Scientist: The target is uroporphyrin-III C-methyltransferase, and the binder is a nanobody, numbered sequentially rather than by an antibody scheme.

Target sequence: MTVRCVKVHDLLHGDAGAGGASVLVDRLWPRGVKKEDLPHDEWLKDVAPSPELRTWFDHDAEKFGEFAKRYRQELDEGNDDVEKLERLAENGDVTLLYAAKDREINHAVVLADWLEKK

Starting binder: EVQLVESGGGLVQPGGSLRLSCAASGFTFDNFFMSWVRQAPGKGLEWIGRINFEGDAFYNPSLESLVTISRDNSKNTLYLQMNSLRAEDTATYYCARGFFQYLGTGGKSDSSVWGQGTTVTVSS

Predicted complex (target, then binder):
């Protein structure tokens, strides 16, 4: 299987394409994006970091290492959405869609790394 | 200023080994995924692999038996060990900051920080 991360904005502007199963992995729907305008196969909001972890992290680059450790712990605990995402990855290629502005520092890259290590 | 500087390239005979280094400065190295990418003459970019904060690496399956990626966070340095080199491994090798994904059909490189590259030539 291949796991990719694609920023929603890049997909909508034709700067990137999705392959395999496309999954939105944000807790909240991207602002300003109509549901019919975002091609996706699933919206698995509970794979996203907990609201408490997201608030603590606050996109602070100096916290990213610790954020990744805590987020991986949340993923290891699992839930229905995490299990569904794991099944999708076992069955083929997956594209993780995310809305965060920073392409290097975001939860989607941590999630992809976590999926690929399993 | 954010910089990545590769070193260790050069001429090597077929079957030889080479270790490339990438010195990072101007950012908190420990907080980023790091990647290696190469470009053979006249070819597109080929992703070699990436490494997470803790030193776990993920490789291009076609190169996995030939390369090892490691990092030393105390020295802000990324490494690429290459073994059993062949002529087709002749390329410019780049380190890049971030979770690099080379399958960017319709997409762009996700890293804004690249090294200048170091050239490896495998020849008798």
């Amino acid at each position: 299987m291949t796991v990719r991360c694609v920023k929603v904005h890049d997909l909508l502007h034709g700067d990137a394409g999705a392959g395999g199963a496309s999954v939105l992995v944000d807790r909240l729907w991207p602002r300003g994006v109509k549901k019919e305008d975002l091609p996706h196969d699933e919206w698995l909001k509970d794979v996203a970091p907990s609201p408490e972890l997201r608030t603590w992290f606050d996109h602070d680059a100096e916290k990213f290492g610790e954020f990744a450790k805590r987020y991986r712990q949340e993923l290891d605990e699992g839930n229905d959405d995490v299990e569904k995402l794991e099944r999708l990855a076992e069955n083929g290629d997956v594209t993780l869609l995310y809305a965060a502005k920073d392409r290097e520092i975001n939860h989607a890259v941590v999630l992809a790394d976590w999926l690929e290590k399993k | 200023e954010v910089q990545l500087v590769e070193s260790g390239g050069g001429l090597v005979q077929p079957g030889g080994s080479l270790r490339l280094s990438c010195a990072a400065s101007g950012f908190t190295f420990d907080n980023f995924f790091m990647s290696w990418v190469r470009q053979a003459p006249g070819k597109g970019l080929e992703w070699i692999g990436r490494i997470n904060f803790e030193g776990d690496a993920f490789y291009n399956p076609s190169l996995e038996s030939l390369v090892t990626i490691s990092r030393d966070n105390s020295k802000n340095t990324l490494y690429l060990q290459m073994n059993s080199l062949r002529a087709e491994d002749t390329a410019t090798y780049y380190c890049a900051r971030g979770f690099f994904q080379y399958l960017g059909t319709g997409g762009k490189s996700d890293s804004s920080v690249w090294g200048q590259g170091t050239t490896v030539t495998v020849s008798s």

Where does the binder sit?

Colleague: Mainly against the target's helices around F64 and D113, reaching the loop at E104 and the strand at C5. All structures and binding effects here are computed, not measured.

Scientist: The first mutant has F to D at position 32, in CDR1, where the ring rests against target E104 and I105. What would you expect that to do to binding?

Colleague: Probably weaken it. No reliable pose emerges, but aspartate likely gives up the ring's packing while bringing a negative charge toward target E104.

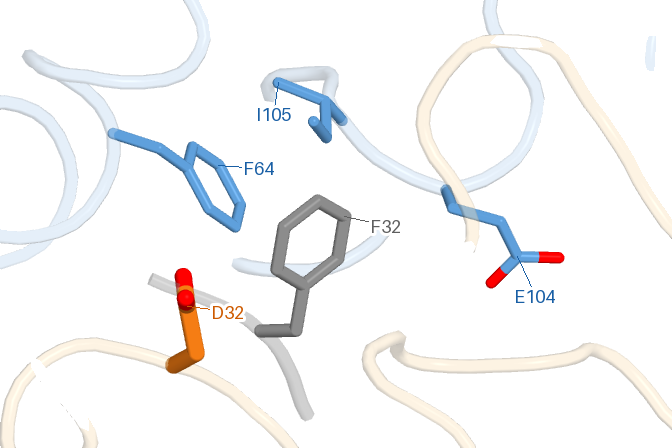
F to D at position 32, with the old side chain gray, the new one orange, and target F64, E104 and I105 blue. The close-ups each come from a single predicted structure, whose polar contacts are dashed; the discussion ignores those that don't recur across predictions.

Scientist: In CDR3, binder R97 forms a salt bridge with target E104, while binder Q101 lies against target R4 and C5, hydrogen bonding to the latter's backbone. How do R to Y at position 97 and Q to L at position 101 alter the interaction?

Colleague: It is predicted to be greatly diminished, with no dependable pose. Tyrosine lacks the charge and leucine the hydrogen-bonding side chain, so either or both could be responsible.

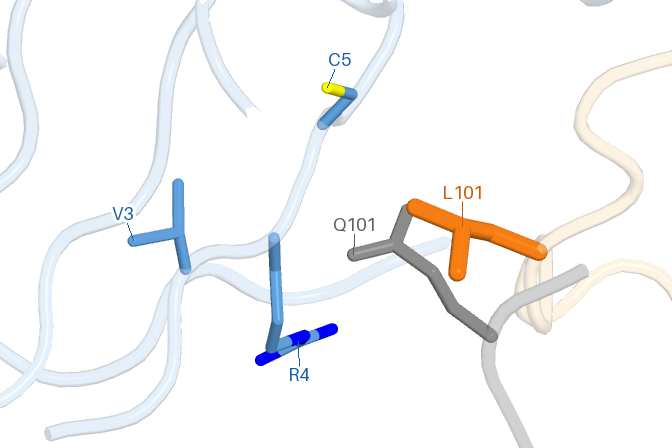
Q to L at position 101, with target V3, R4 and C5.

Scientist: Binder F33, in CDR1, sits against target V109 and D113. Does F to K at position 33 hurt or help?

Colleague: It hurts badly in the prediction. The pose is uncertain, but a flexible, charged lysine is presumably a poor substitute for a ring covering target V109.

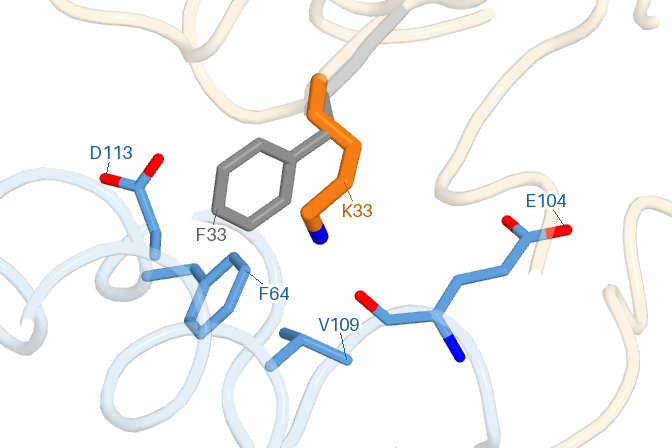
F to K at position 33, overlaid on the earlier pose, with target F64, E104, V109 and D113.

Scientist: Binder G106, in CDR3, only grazes target G14, D15 and A16. How does G to V at position 106 change affinity?

Colleague: It raises predicted affinity, and this mutant becomes the baseline. Valine makes no lasting contact with the target, so the contacts don't explain the gain.

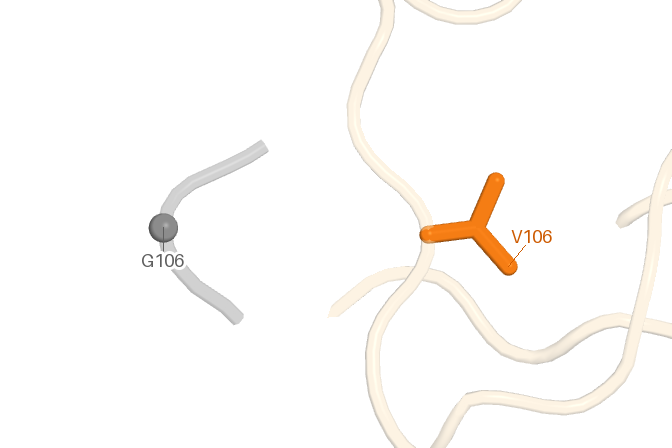
G to V at position 106, with the old binder overlaid on the new pose and no target residue close enough to draw.

Scientist: In CDR2, binder D56 forms a salt bridge with target K117, and binder F58 leans on target E116. Does binding rise after D to S at position 56 plus F to L at position 58?

Colleague: No, predicted binding stays about flat, and the baseline stands. Serine only brushes target K117, while leucine still meets target E116, which may suffice here.

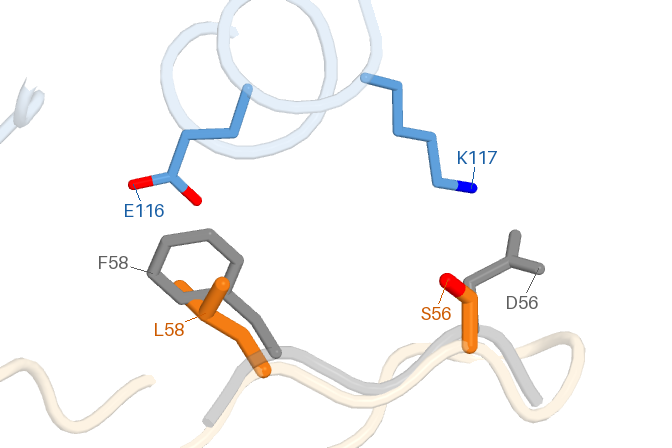
D to S at position 56 and F to L at position 58, with target E116 and K117.

Scientist: Also in CDR2, binder N52 touches and hydrogen bonds to target D113, and binder F53 contacts target F64 and A68. Might N to D at position 52 with F to L at position 53 bind more poorly?

Colleague: No, it is predicted to bind far better, and both mutations join the baseline. Binder D52 forms salt bridges with target R72 and K117, despite sitting near the negative target D113, and binder L53 still touches target F64. Binder R50 gains a salt bridge to target D113, and binder F33 reaches target F64. Meanwhile, binder N31 loses hydrogen bonds to the backbone of target E62 and G65, and binder E54 loses its bridge to target K117. The new charge network plausibly outweighs those losses, though neither mutation can be credited alone.

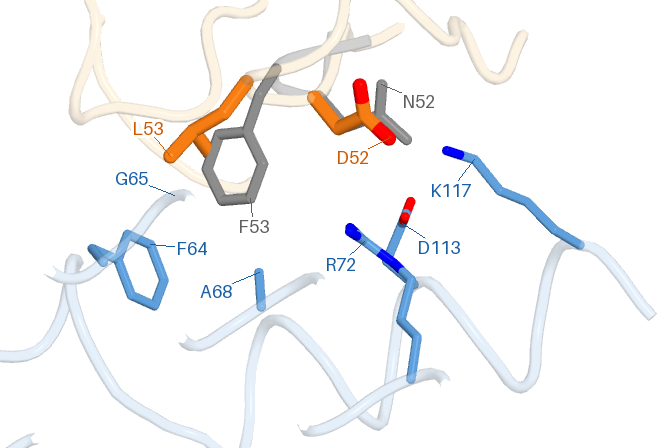
N to D at position 52 and F to L at position 53, with target F64, G65, A68, R72, D113 and K117.

Scientist: Binder N31, in CDR1, now hydrogen bonds to target E62 and the backbone of target A61. What should N to D at position 31 do?

Colleague: Weaken binding sharply, by the prediction. Aspartate only skims target A61, E62, F64 and I105. Its side chain cannot donate hydrogen bonds as the amide does, and the nearby glutamate probably repels it.

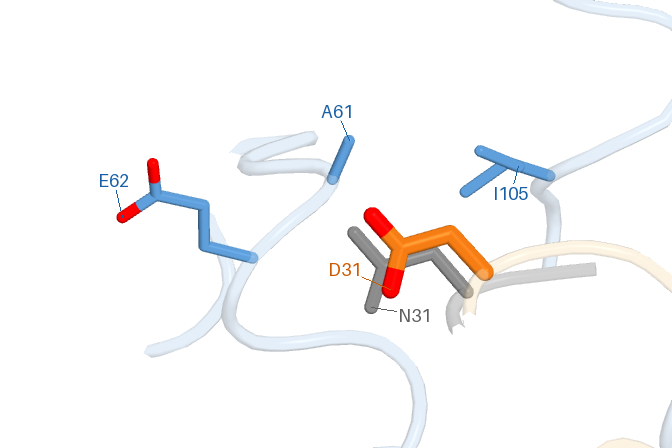
N to D at position 31, with target A61, E62 and I105.

Scientist: In this baseline, binder D56 has a backbone hydrogen bond with target K117. How does D to Q at position 56 alter the interaction?

Colleague: The modelled interaction is diminished. Glutamine keeps that bond and adds packing against the lysine, so the contacts offer no clear explanation. Losing negative charge near target K117 may matter.

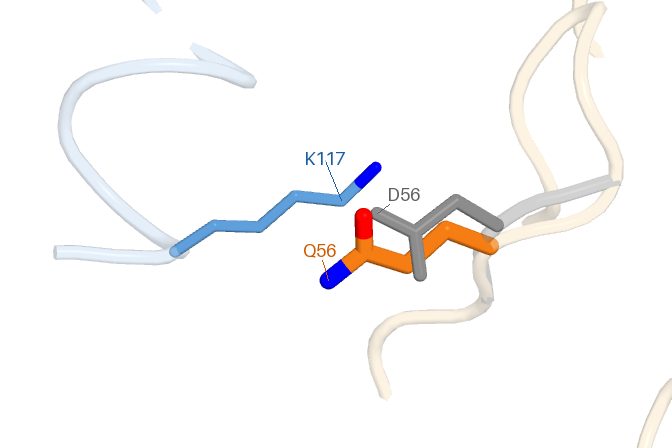
D to Q at position 56, with target K117.

Scientist: Binder D52 pairs with target R72 and K117, close to target D113. Does D to I at position 52 hurt or help?

Colleague: It is predicted to hurt greatly, and no trustworthy pose results. Removing the salt bridges and putting a hydrophobic group among charges likely costs more than easing the repulsion saves.

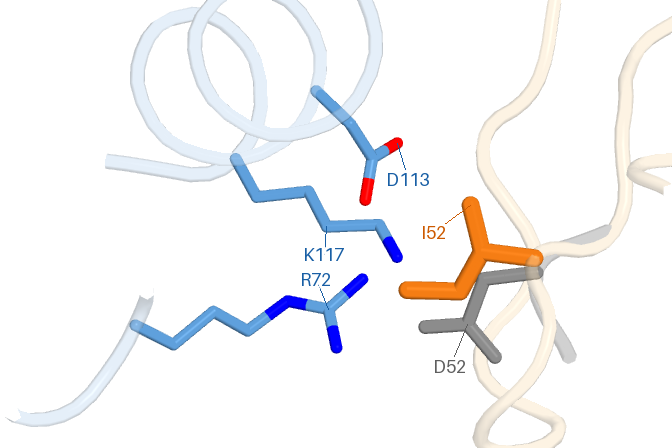
D to I at position 52, overlaid on the earlier pose, with target R72, D113 and K117.

Scientist: Binder F32 still rests on target E104 and I105. How does F to V at position 32 change affinity?

Colleague: It lowers computed affinity steeply. Valine has no steady hold on the target. Binder R97 gains packing against target E104, but binder F33 loses target F64, and binder L103 loses target T2. Since aspartate also fares poorly here, the ring's reach seems to matter beyond hydrophobicity alone.

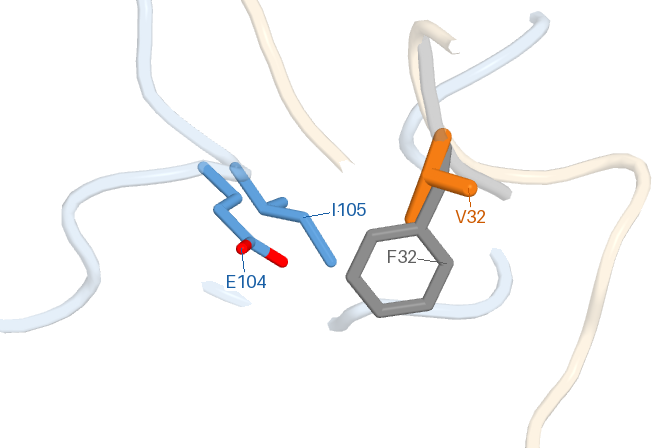
F to V at position 32, with target E104 and I105.

Scientist: Binder F33 now touches target F64, V109 and D113. Does binding rise after F to Y at position 33?

Colleague: Yes, predicted binding rises, making this the baseline. Tyrosine keeps those contacts and adds a hydrogen bond to target D113. Unlike lysine, it offers a polar group while preserving the ring, which probably explains the gain.

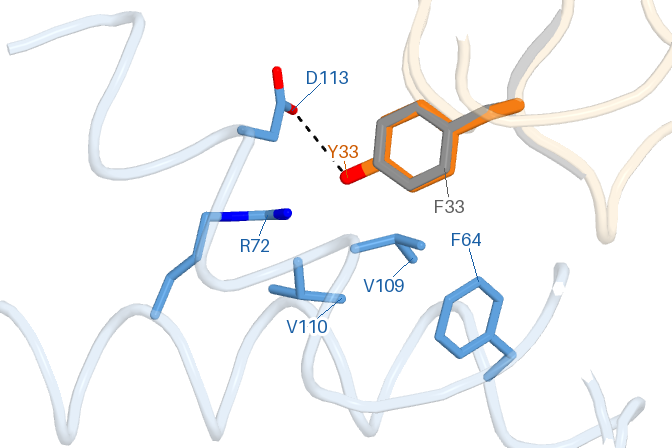
F to Y at position 33, with target F64, R72, V109, V110 and D113.

Scientist: Binder G107, in CDR3, has no stable target contact in this baseline. Might G to S at position 107 bind more poorly?

Colleague: Yes, poorer binding is expected. Serine makes no stable contact either, and binder L103 gains packing against target R4, so the contacts don't account for it. Glycine may allow a loop shape that serine disfavors.

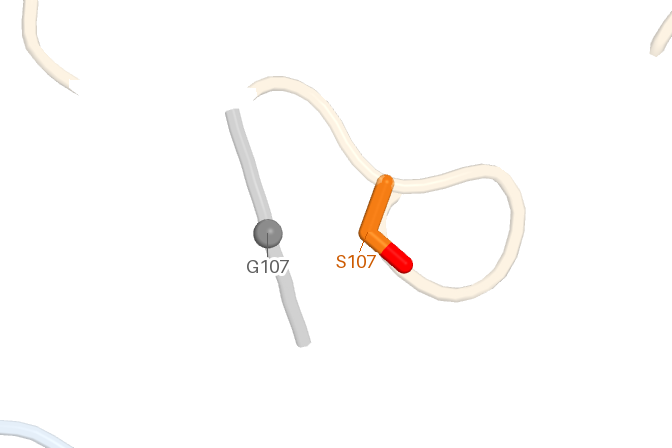
G to S at position 107, with no target residue close enough to draw.

Scientist: Binder D56 now has both a salt bridge and a backbone hydrogen bond with target K117, and binder F58 covers target E116 and K117. What would you expect from D to S at position 56 plus F to L at position 58 on this baseline?

Colleague: Weaker predicted binding this time. Serine hydrogen bonds to target K117 without the salt bridge, and leucine reaches only target E116. Hydrogen bonds also vanish from binder N31 to target E62 and from binder Q101 to the backbone of target V3. The pair may cost more now because both original residues engage target K117.

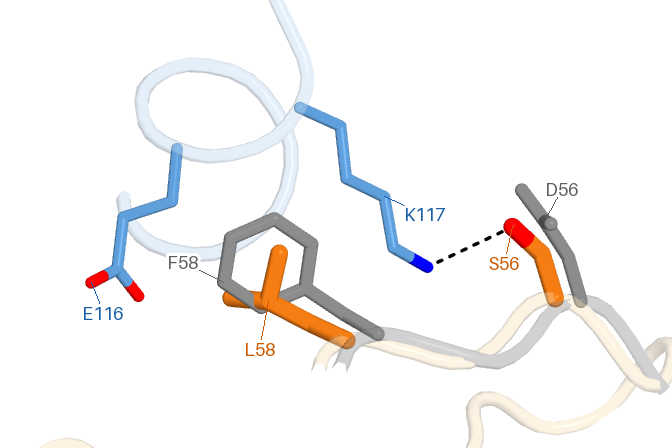
D to S at position 56 and F to L at position 58, with target E116 and K117.

Scientist: With that ring against target E116 and K117, how does F to D at position 58 alone alter the interaction?

Colleague: It is greatly diminished in the prediction. Aspartate lands near target D113 and E116, likely trading packing for repulsion. Binder Q101 gains packing against target C5, but salt bridges disappear between binder R50 and target D113, and between binder E54 and target K69.

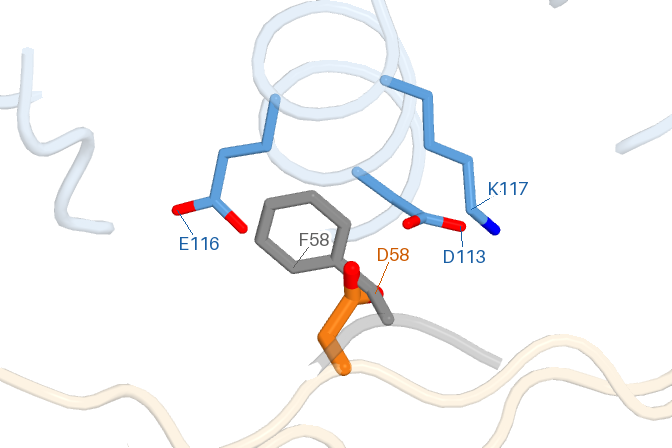
F to D at position 58, with target D113, E116 and K117.

Scientist: Binder S109, in CDR3, makes no persistent target contact. Does S to G at position 109 hurt or help?

Colleague: Neither, as predicted binding is about the same, and serine stays. Glycine has no persistent contact either, suggesting this side chain contributes little.

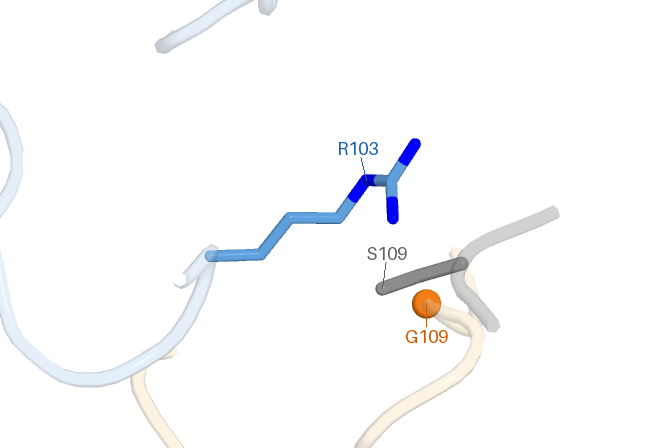
S to G at position 109, with target R103.

Scientist: Which design is best overall?

Colleague: The one carrying F to Y at position 33, N to D at position 52, F to L at position 53 and G to V at position 106. It is predicted to bind far better than the start, with a confidently modelled interface.

Final binder: EVQLVESGGGLVQPGGSLRLSCAASGFTFDNFYMSWVRQAPGKGLEWIGRIDLEGDAFYNPSLESLVTISRDNSKNTLYLQMNSLRAEDTATYYCARGFFQYLGTVGKSDSSVWGQGTTVTVSS

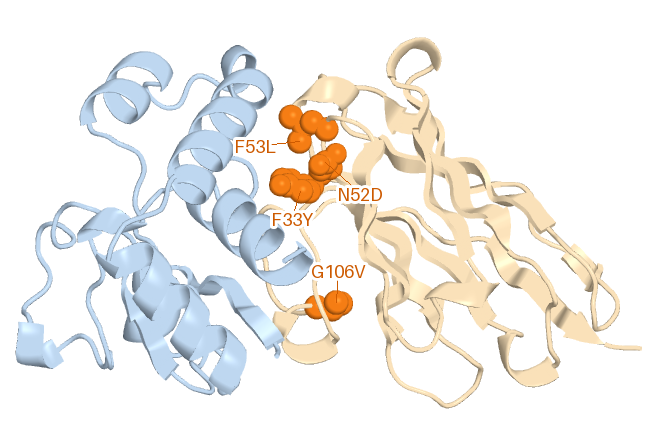
The whole final complex, with the target pale blue, the binder pale orange, and side chains that differ from the start as orange spheres.

Scientist: What does this target want from a binder?

Colleague: The predictions favor rings in CDR1: binder F32 against target E104 and I105, and binder Y33 over target F64 and V109, hydrogen bonding to target D113. Beside them, position 31 prefers an amide to an acid.

In CDR2 they favor matched charges, with binder D52, E54 and D56 facing the target's K69, R72 and K117 patch, and binder R50 facing target D113 and E116. Binder L53 and F58 supply packing.

In CDR3, they favor keeping binder R97 and Q101, tested only together, for target E104 and the strand backbone. Binder V106 and G107 are preferred for reasons the contacts leave open.

They disfavor losing the CDR1 rings, putting acids at binder positions 31, 32 or 58 near the target's own, and replacing the charge at position 52 with a hydrophobic side chain.